# Mutating a minibinder against a Streptomyces roadblock/LC7 protein

The target is a roadblock/LC7 domain-containing protein from Streptomyces.

Target sequence: MTNPEIQTILDRRVQEIAHVAGAVVVSEDGIFQYMSGWPETSSNDPTKDPAQMRRAHGEHRAALATGLNSLTQQVAATDGDDAERVIVEMKRGWCVTSRSGKRSIIALYAAKDAALGQLGYELTLLADQLGPLLDVERREVRAPGHAS

Starting binder: MIRIIIFSKKNPGYKQIDIDGDKITIYRSDEGKDPLTFDPDMSDIQEFYDAFKNPDKPPEEYLKN

Here is the predicted structure of the unmutated complex.
């Protein structure tokens, strides 16, 4: 189940941030929620459904983000701490993640020449913008403390 | 090698995980060490950290270097 407002915000930000290849939103328990970017995951195999290939690509990126979150939360927990923002430096690029709302993680994947300061700023804005929308998508939060 | 830097909401320091083949090393910046000054090659990480800590300031420095 997808919220078109969330998808629109994500698409706009991914297109606007220089050197960002793509983004995913995943729940902390590993459920792939949204993806944007990577407009071509090309295969020259005409038997492959482009939509299916894109979904598989998004699920792969979400699984990586989920594993990263699990690892980093475990490392932080040894000191009684949590992991709010994570940077992964890889040979060919960056993966930067932030918690968003109560139960979601946003991951941006960027080329190595991306400006890391800009990535951090944009990720912070995105996490703040999407968090409330992601939380409402799960359940209504407006009810004043109802019992039971 | 993969380098993972972890920032928390609670604490100003960071934790770092280096993965090099089958070797995993964990570093902590606690106890007074400035987390972003121990390795000069980490200037890009400093920019990310600054953006995280100063959300009101646009990153005019993203084209720097």
């Amino acid at each position: 189940m997808t919220n078109p407002e969330i998808q629109t915000i994500l698409d706009r930000r991914v297109q606007e941030i220089a050197h960002v290849a793509g983004a995913v939103v995943v729940s902390e328990d590993g459920i792939f929620q949204y993806m944007s970017g990577w407009p071509e995951t090309s295969s020259n195999d005409p038997t492959k459904d482009p939509a299916q290939m894109r979904r598989a690509h998004g699920e792969h990126r979400a699984a990586l983000a989920t594993g990263l979150n699990s690892l980093t939360q475990q490392v932080a927990a040894t000191d009684g701490d949590d992991a709010e923002r994570v940077i992964v430096e890889m040979k060919r690029g960056w993966c930067v993640t932030s918690r968003s709302g109560k139960r979601s993680i946003i991951a941006l994947y960027a080329a190595k020449d991306a400006a890391l300061g800009q990535l951090g700023y944009e990720l912070t804005l995105l996490a703040d913008q999407l968090g409330p929308l992601l939380d409402v998508e799960r359940r209504e939060v407006r009810a004043p403390g109802h019992a039971s | 090698m993969i380098r993972i830097i972890i920032f928390s909401k609670k604490n100003p320091g960071y934790k770092q995980i280096d993965i090099d083949g089958d070797k995993i090393t964990i570093y902590r910046s606690d106890e007074g060490k400035d987390p972003l000054t121990f390795d000069p090659d980490m200037s890009d990480i400093q920019e990310f950290y600054d953006a995280f800590k100063n959300p009101d300031k646009p990153p005019e420095e993203y084209l720097k270097n």

All structures and binding effects here come from computation, not measurement.

## Y62R

The Y62R variant is predicted to bind about as strongly as the starting design, our reference. In the binder's second helix, Y62 rests against target Q118, while arginine finds no lasting partner. That contact apparently counts for little, and the tyrosine stays.

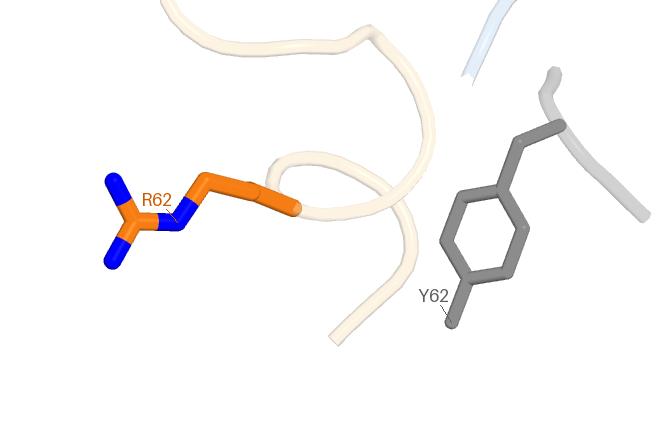
Y62R, with the old side chain gray and the new one orange; target residues, blue in these close-ups, are too distant to appear here. Dashes in these pictures mark polar contacts in a single prediction; some don't hold up in repeat predictions, and the text doesn't count them.

## K15Y + F48L

Next comes K15Y + F48L, which enhances predicted binding. On the binder's second strand, tyrosine swaps K15's salt bridges to target D79 and D81 for hydrogen bonds, and its ring extends the packing to target V75. In the first helix, F48 touches target I87, L116 and G120, whereas L48 meets G67 and L71.

The pose shifts, and binder F38 now reaches target L71, Q74 and V75. Better coverage of this largely nonpolar helix face may explain the gain, though neither mutation can be credited alone. Both enter the reference.

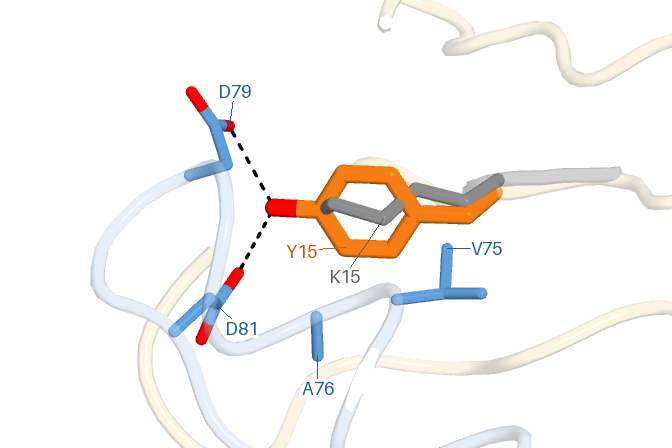
K15Y with target V75, A76, D79 and D81.

## N54R

Predicted binding strength for N54R is lower than for the reference. Binder loop residue N54 only grazes target R92, and arginine only grazes H60. Nearby, binder F52 loses target C95, and P55 loses its backbone hydrogen bond to target R61. The longer side chain may unsettle the loop, so N54 stays.

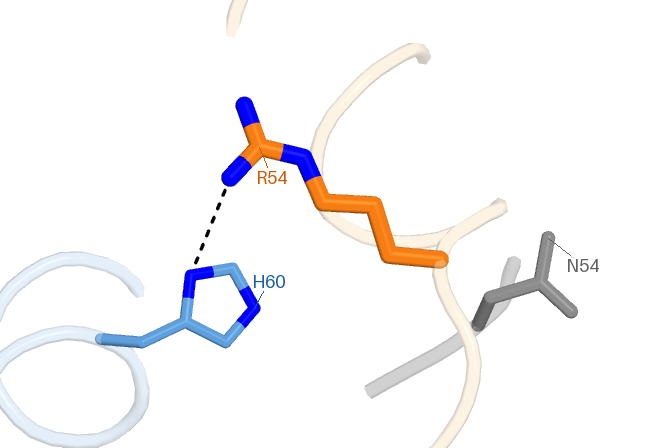
N54R beside target H60.

## D56E

When D56E is applied, binding should weaken. In the same binder loop, D56 forms a salt bridge with target R61, which glutamate hardly reaches despite having the same charge. Binder L48 and F52 also lose target G67 and C95, respectively. The extra methylene seems to spoil the geometry, and D56 is kept.

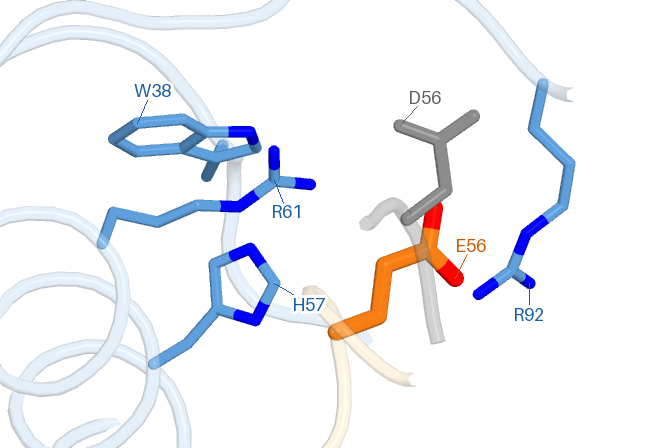
D56E among target W38, H57, R61 and R92.

## P59V

The P59V binder is expected to match the reference. In the binder's second helix, proline lies against target H60 and valine against H57. Trading one histidine contact for another looks like an even exchange, and the reference is unchanged.

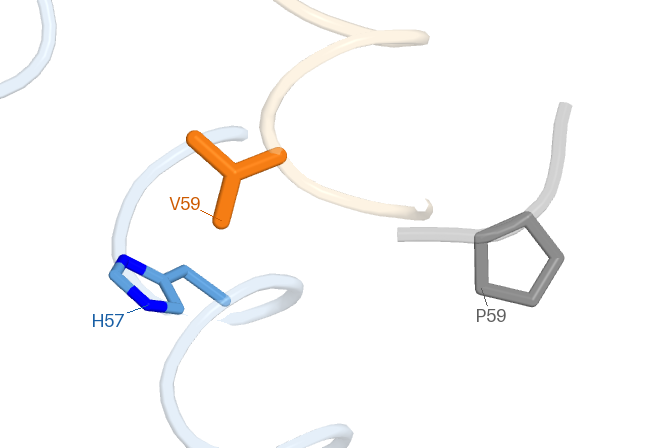
P59V beside target H57.

## I4T

With I4T, predicted binding is diminished. I4, on the binder's first strand, nestles against target L68 and V88, and with threonine the complex has no reliable modelled pose. A smaller side chain bearing a hydroxyl probably suits this greasy spot poorly. I4 stays.

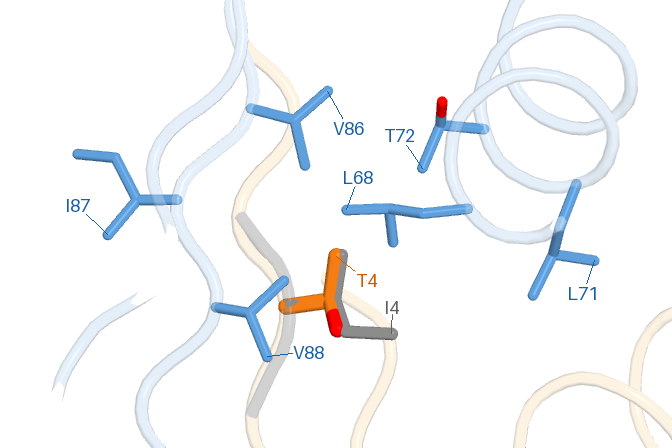
I4T with target L68, L71, T72, V86, I87 and V88.

## D56Q

Computed binding for D56Q falls below the reference. Neutral glutamine cannot replace the binder loop's salt bridge to target R61, and the variant cannot be placed with confidence. Together with D56E, this suggests the position needs both negative charge and short reach, so aspartate remains.

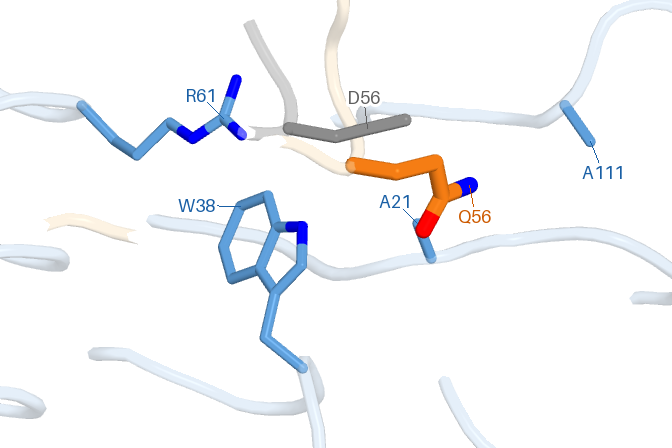
D56Q with target A21, W38, R61 and A111.

## N54Y

Apply N54Y and the predicted hold on the target weakens. Tyrosine turns the loop's faint contact with target R92 into proper packing, and the backbones of binder Y54 and K57 hydrogen-bond to target R61. However, binder D56 loses its salt bridge and F52 leaves target L64. As with arginine, bulk here seems to cost the neighbors more than it adds. N54 is retained.

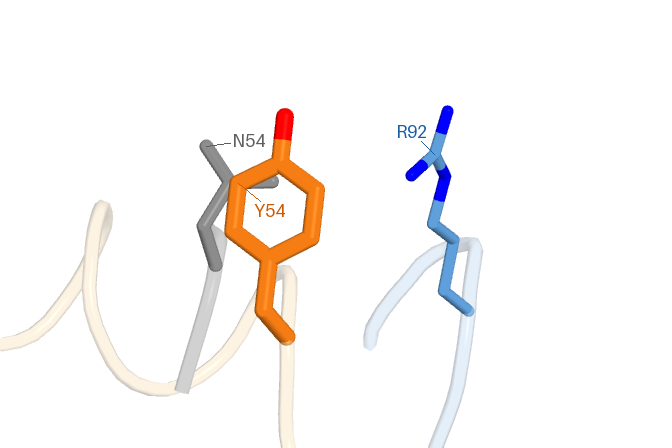
N54Y beside target R92.

## I17L + L48P

The I17L + L48P binder is predicted to bind more weakly than the reference. I17, on the binder's second strand, covers target L71 and V75, while L48 meets G67 and L71. The variant yields no trustworthy pose. Proline could disrupt the binder's first helix, but the two effects cannot be separated, and neither mutation is kept.

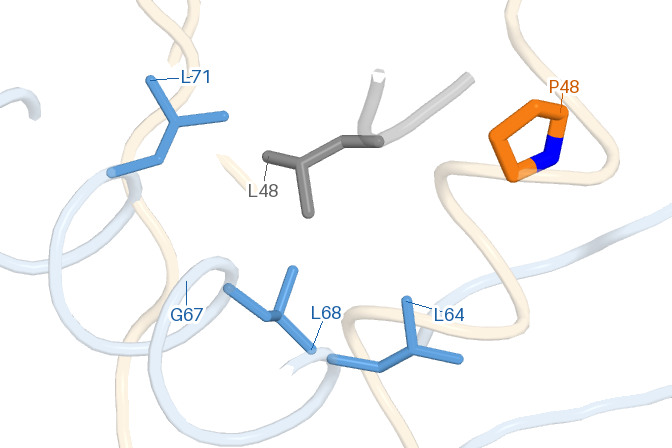
L48P, overlaid on the reference pose, with target L64, G67, L68 and L71.

## D44L

Here D44L is examined, and modelled binding is enhanced. In the reference, D44 on the binder's first helix has no stable partner, whereas leucine settles against target G67 and L71. Glycine leaves an open patch on a helix, which a nonpolar side chain plausibly covers better than a carboxylate.

Elsewhere, the backbones of binder K10 and N11 gain hydrogen bonds to target D81, while N11's earlier bond to D81 and binder P55's to target R61 disappear. D44L joins the reference.

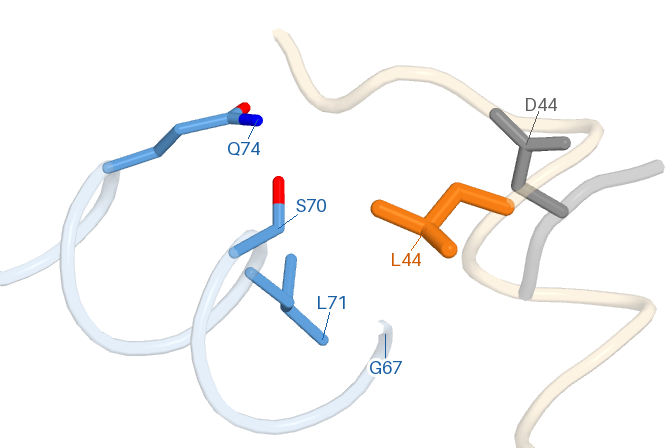
D44L with target G67, S70, L71 and Q74.

## E47F

Predicted binding strength for E47F is level with the reference. E47, in the binder's first helix, makes no consistent contact, while phenylalanine lies on target A63 and L64. Binder P55 regains its backbone bond to target R61, but contacts of binder P55 and K57 with target H60, and of binder P59 with target T41, vanish. These changes may cancel out, and the reference stands.

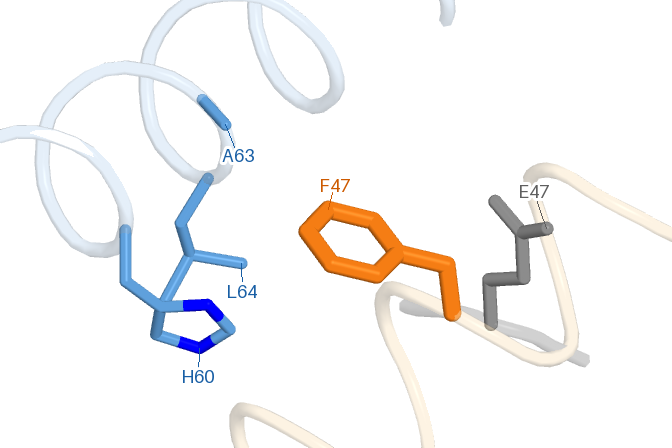
E47F with target H60, A63 and L64.

## A51G

When A51G is applied, binding should strengthen. A51, in the binder's first helix, presses on target L64, whereas glycine only brushes H60 and L64. Binder L48 now reaches L64, and binder P58 and P59 meet target H60, although the same H60 and T41 contacts lost with E47F go here too. Glycine usually destabilizes helices, but removing the methyl may let this one seat better. A51G is carried forward.

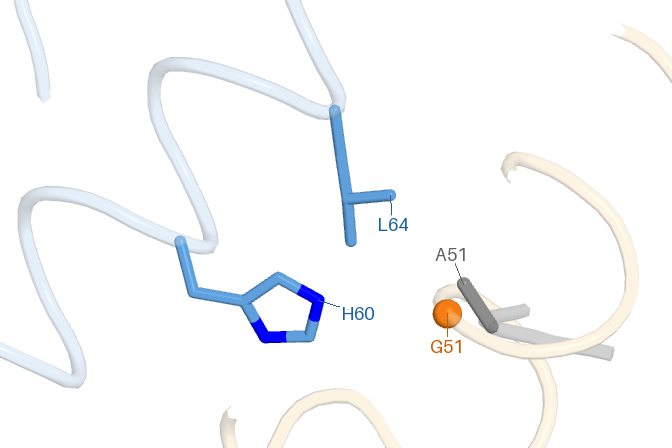
A51G beside target H60 and L64.

## T37E

The T37E binder is computed to bind about as strongly as the reference. Either residue at this binder loop position scarcely contacts target T78. Binder F38 loses T78 and binder Y62 loses target A56, at no evident cost. T37 stays.

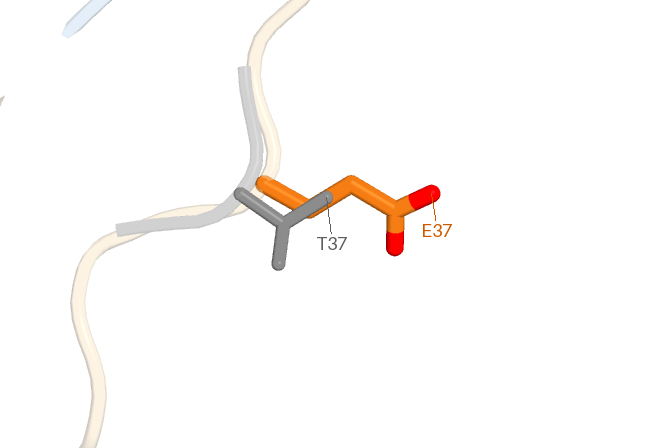
T37E, with no target residue near enough to draw.

## L48Y + K57L

With L48Y + K57L, predicted binding is greatly diminished. Binder L48 fits among target L64, G67, L68 and L71, while tyrosine meets only G67 and S70. Binder F38 and L44 both lose target L71, and L44 also loses G67. In the binder loop, K57 and L57 alike just skim the target, and D56 gains contact with target R92. Tyrosine's bulk is the likelier culprit, though it is not tested alone. Both mutations are dropped.

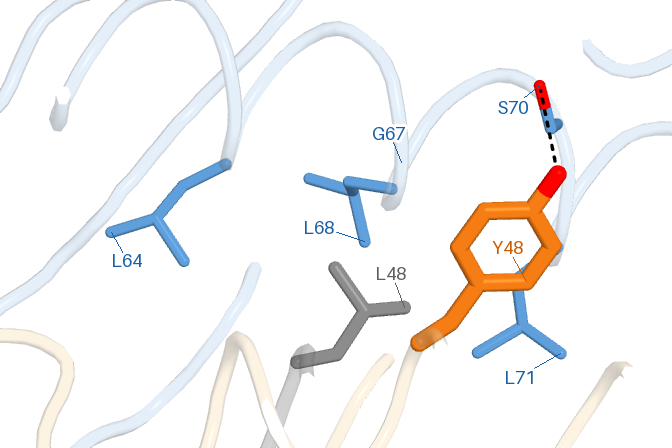
L48Y with target L64, G67, L68, S70 and L71.

## S8A + I19L + E47F + D50L

Predicted binding strength for S8A + I19L + E47F + D50L is higher than for the reference. On the binder's first strand, A8 replaces serine's hydrogen bond to target D81 with simple packing. F47 covers target A63 and L64, where glutamate only skirts L64. Binder positions 19 (second strand) and 50 (first helix) make no sustained target contact before or after.

Binder I2 gains target M90 and F52 gains target Y109, while binder P58 and P59 leave target H60 and Y62 leaves target E59. Extra nonpolar packing may help, but no single mutation earns the credit, and E47F alone was neutral on an earlier reference. All four are kept.

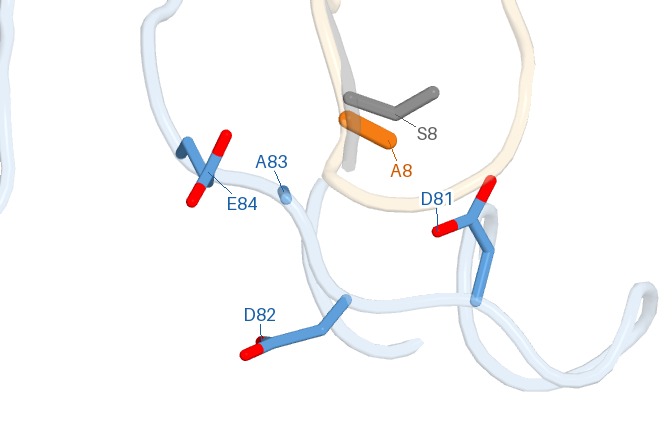
S8A with target D81, D82, A83 and E84.

## P58L

When P58L is applied, predicted binding holds steady. Binder loop residue P58 has no regular partner, whereas leucine touches target A56, H57 and H60, and binder P59 regains H60. The new contacts of binder I2 with M90 and F52 with Y109 are lost, perhaps offsetting this. P58 remains.

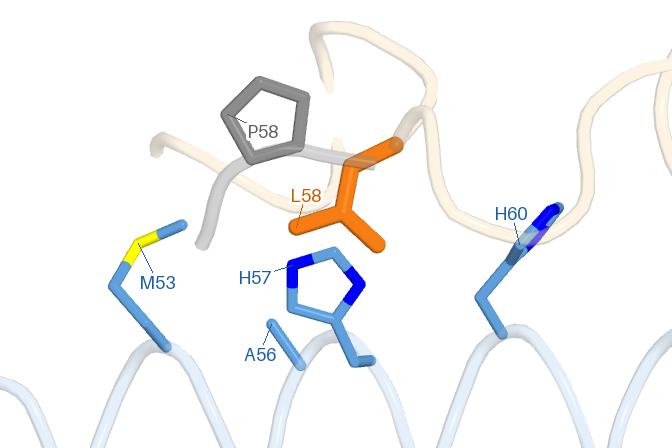
P58L with target M53, A56, H57 and H60.

## I4Y + L48N

The I4Y + L48N binder is predicted to bind far more weakly than the reference, and no dependable pose emerges. Binder I4 and L48 both normally touch target L68, from the first strand and first helix. Tyrosine may crowd that site while asparagine brings a polar amide into it, though their shares are unknown. Neither is adopted.

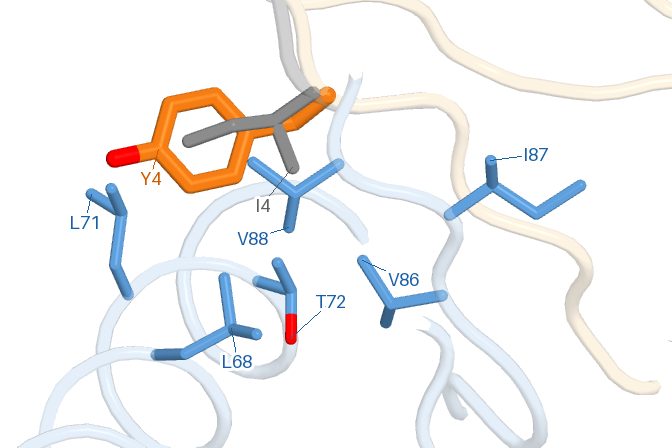
I4Y with target L68, L71, T72, V86, I87 and V88.

## What this target wants from a binder

The best design carries S8A + K15Y + I19L + D44L + E47F + F48L + D50L + A51G. It is predicted to bind far better than the start, with a confidently modelled interface.

Final binder: MIRIIIFAKKNPGYYQIDLDGDKITIYRSDEGKDPLTFDPDMSLIQFLYLGFKNPDKPPEEYLKN

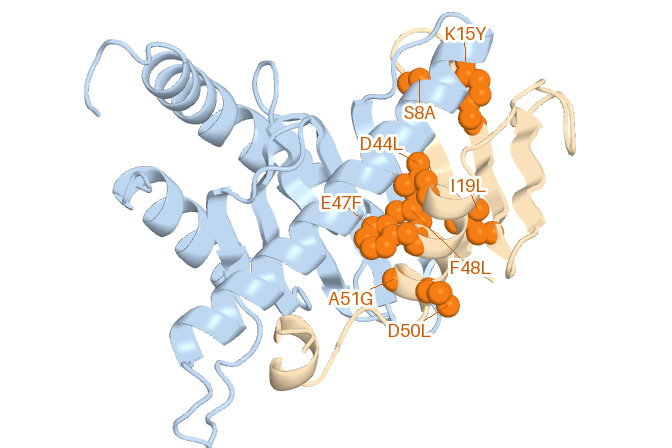
The final complex, with the target pale blue, the binder pale orange and side chains that differ from the start as orange spheres.

The predictions favor a binder strand that pairs with target E84 to E89 through the backbones of R3, I5 and F7, with binder I4 and I6 supplying nonpolar packing. They also favor hydrophobic cover along the target helix from A63 to V75: leucines at binder 44 and 48, room left by glycine at 51, and F52 reaching target L64, L68, V88 and M90.

Around that core, the favored design has binder Y15 hydrogen-bonding to target D79 and D81, and salt bridges from binder R3, R28 and D56 to target E89, D79 and R61, respectively.

The predictions argue against threonine at binder 4, bulky residues at 54, and lengthening or neutralizing D56. Tyrosine at 4 and proline, tyrosine or asparagine at 48 also look unfavorable, though each appears only alongside another mutation. The substitutions tried at binder 37, 58, 59 and 62 make little predicted difference.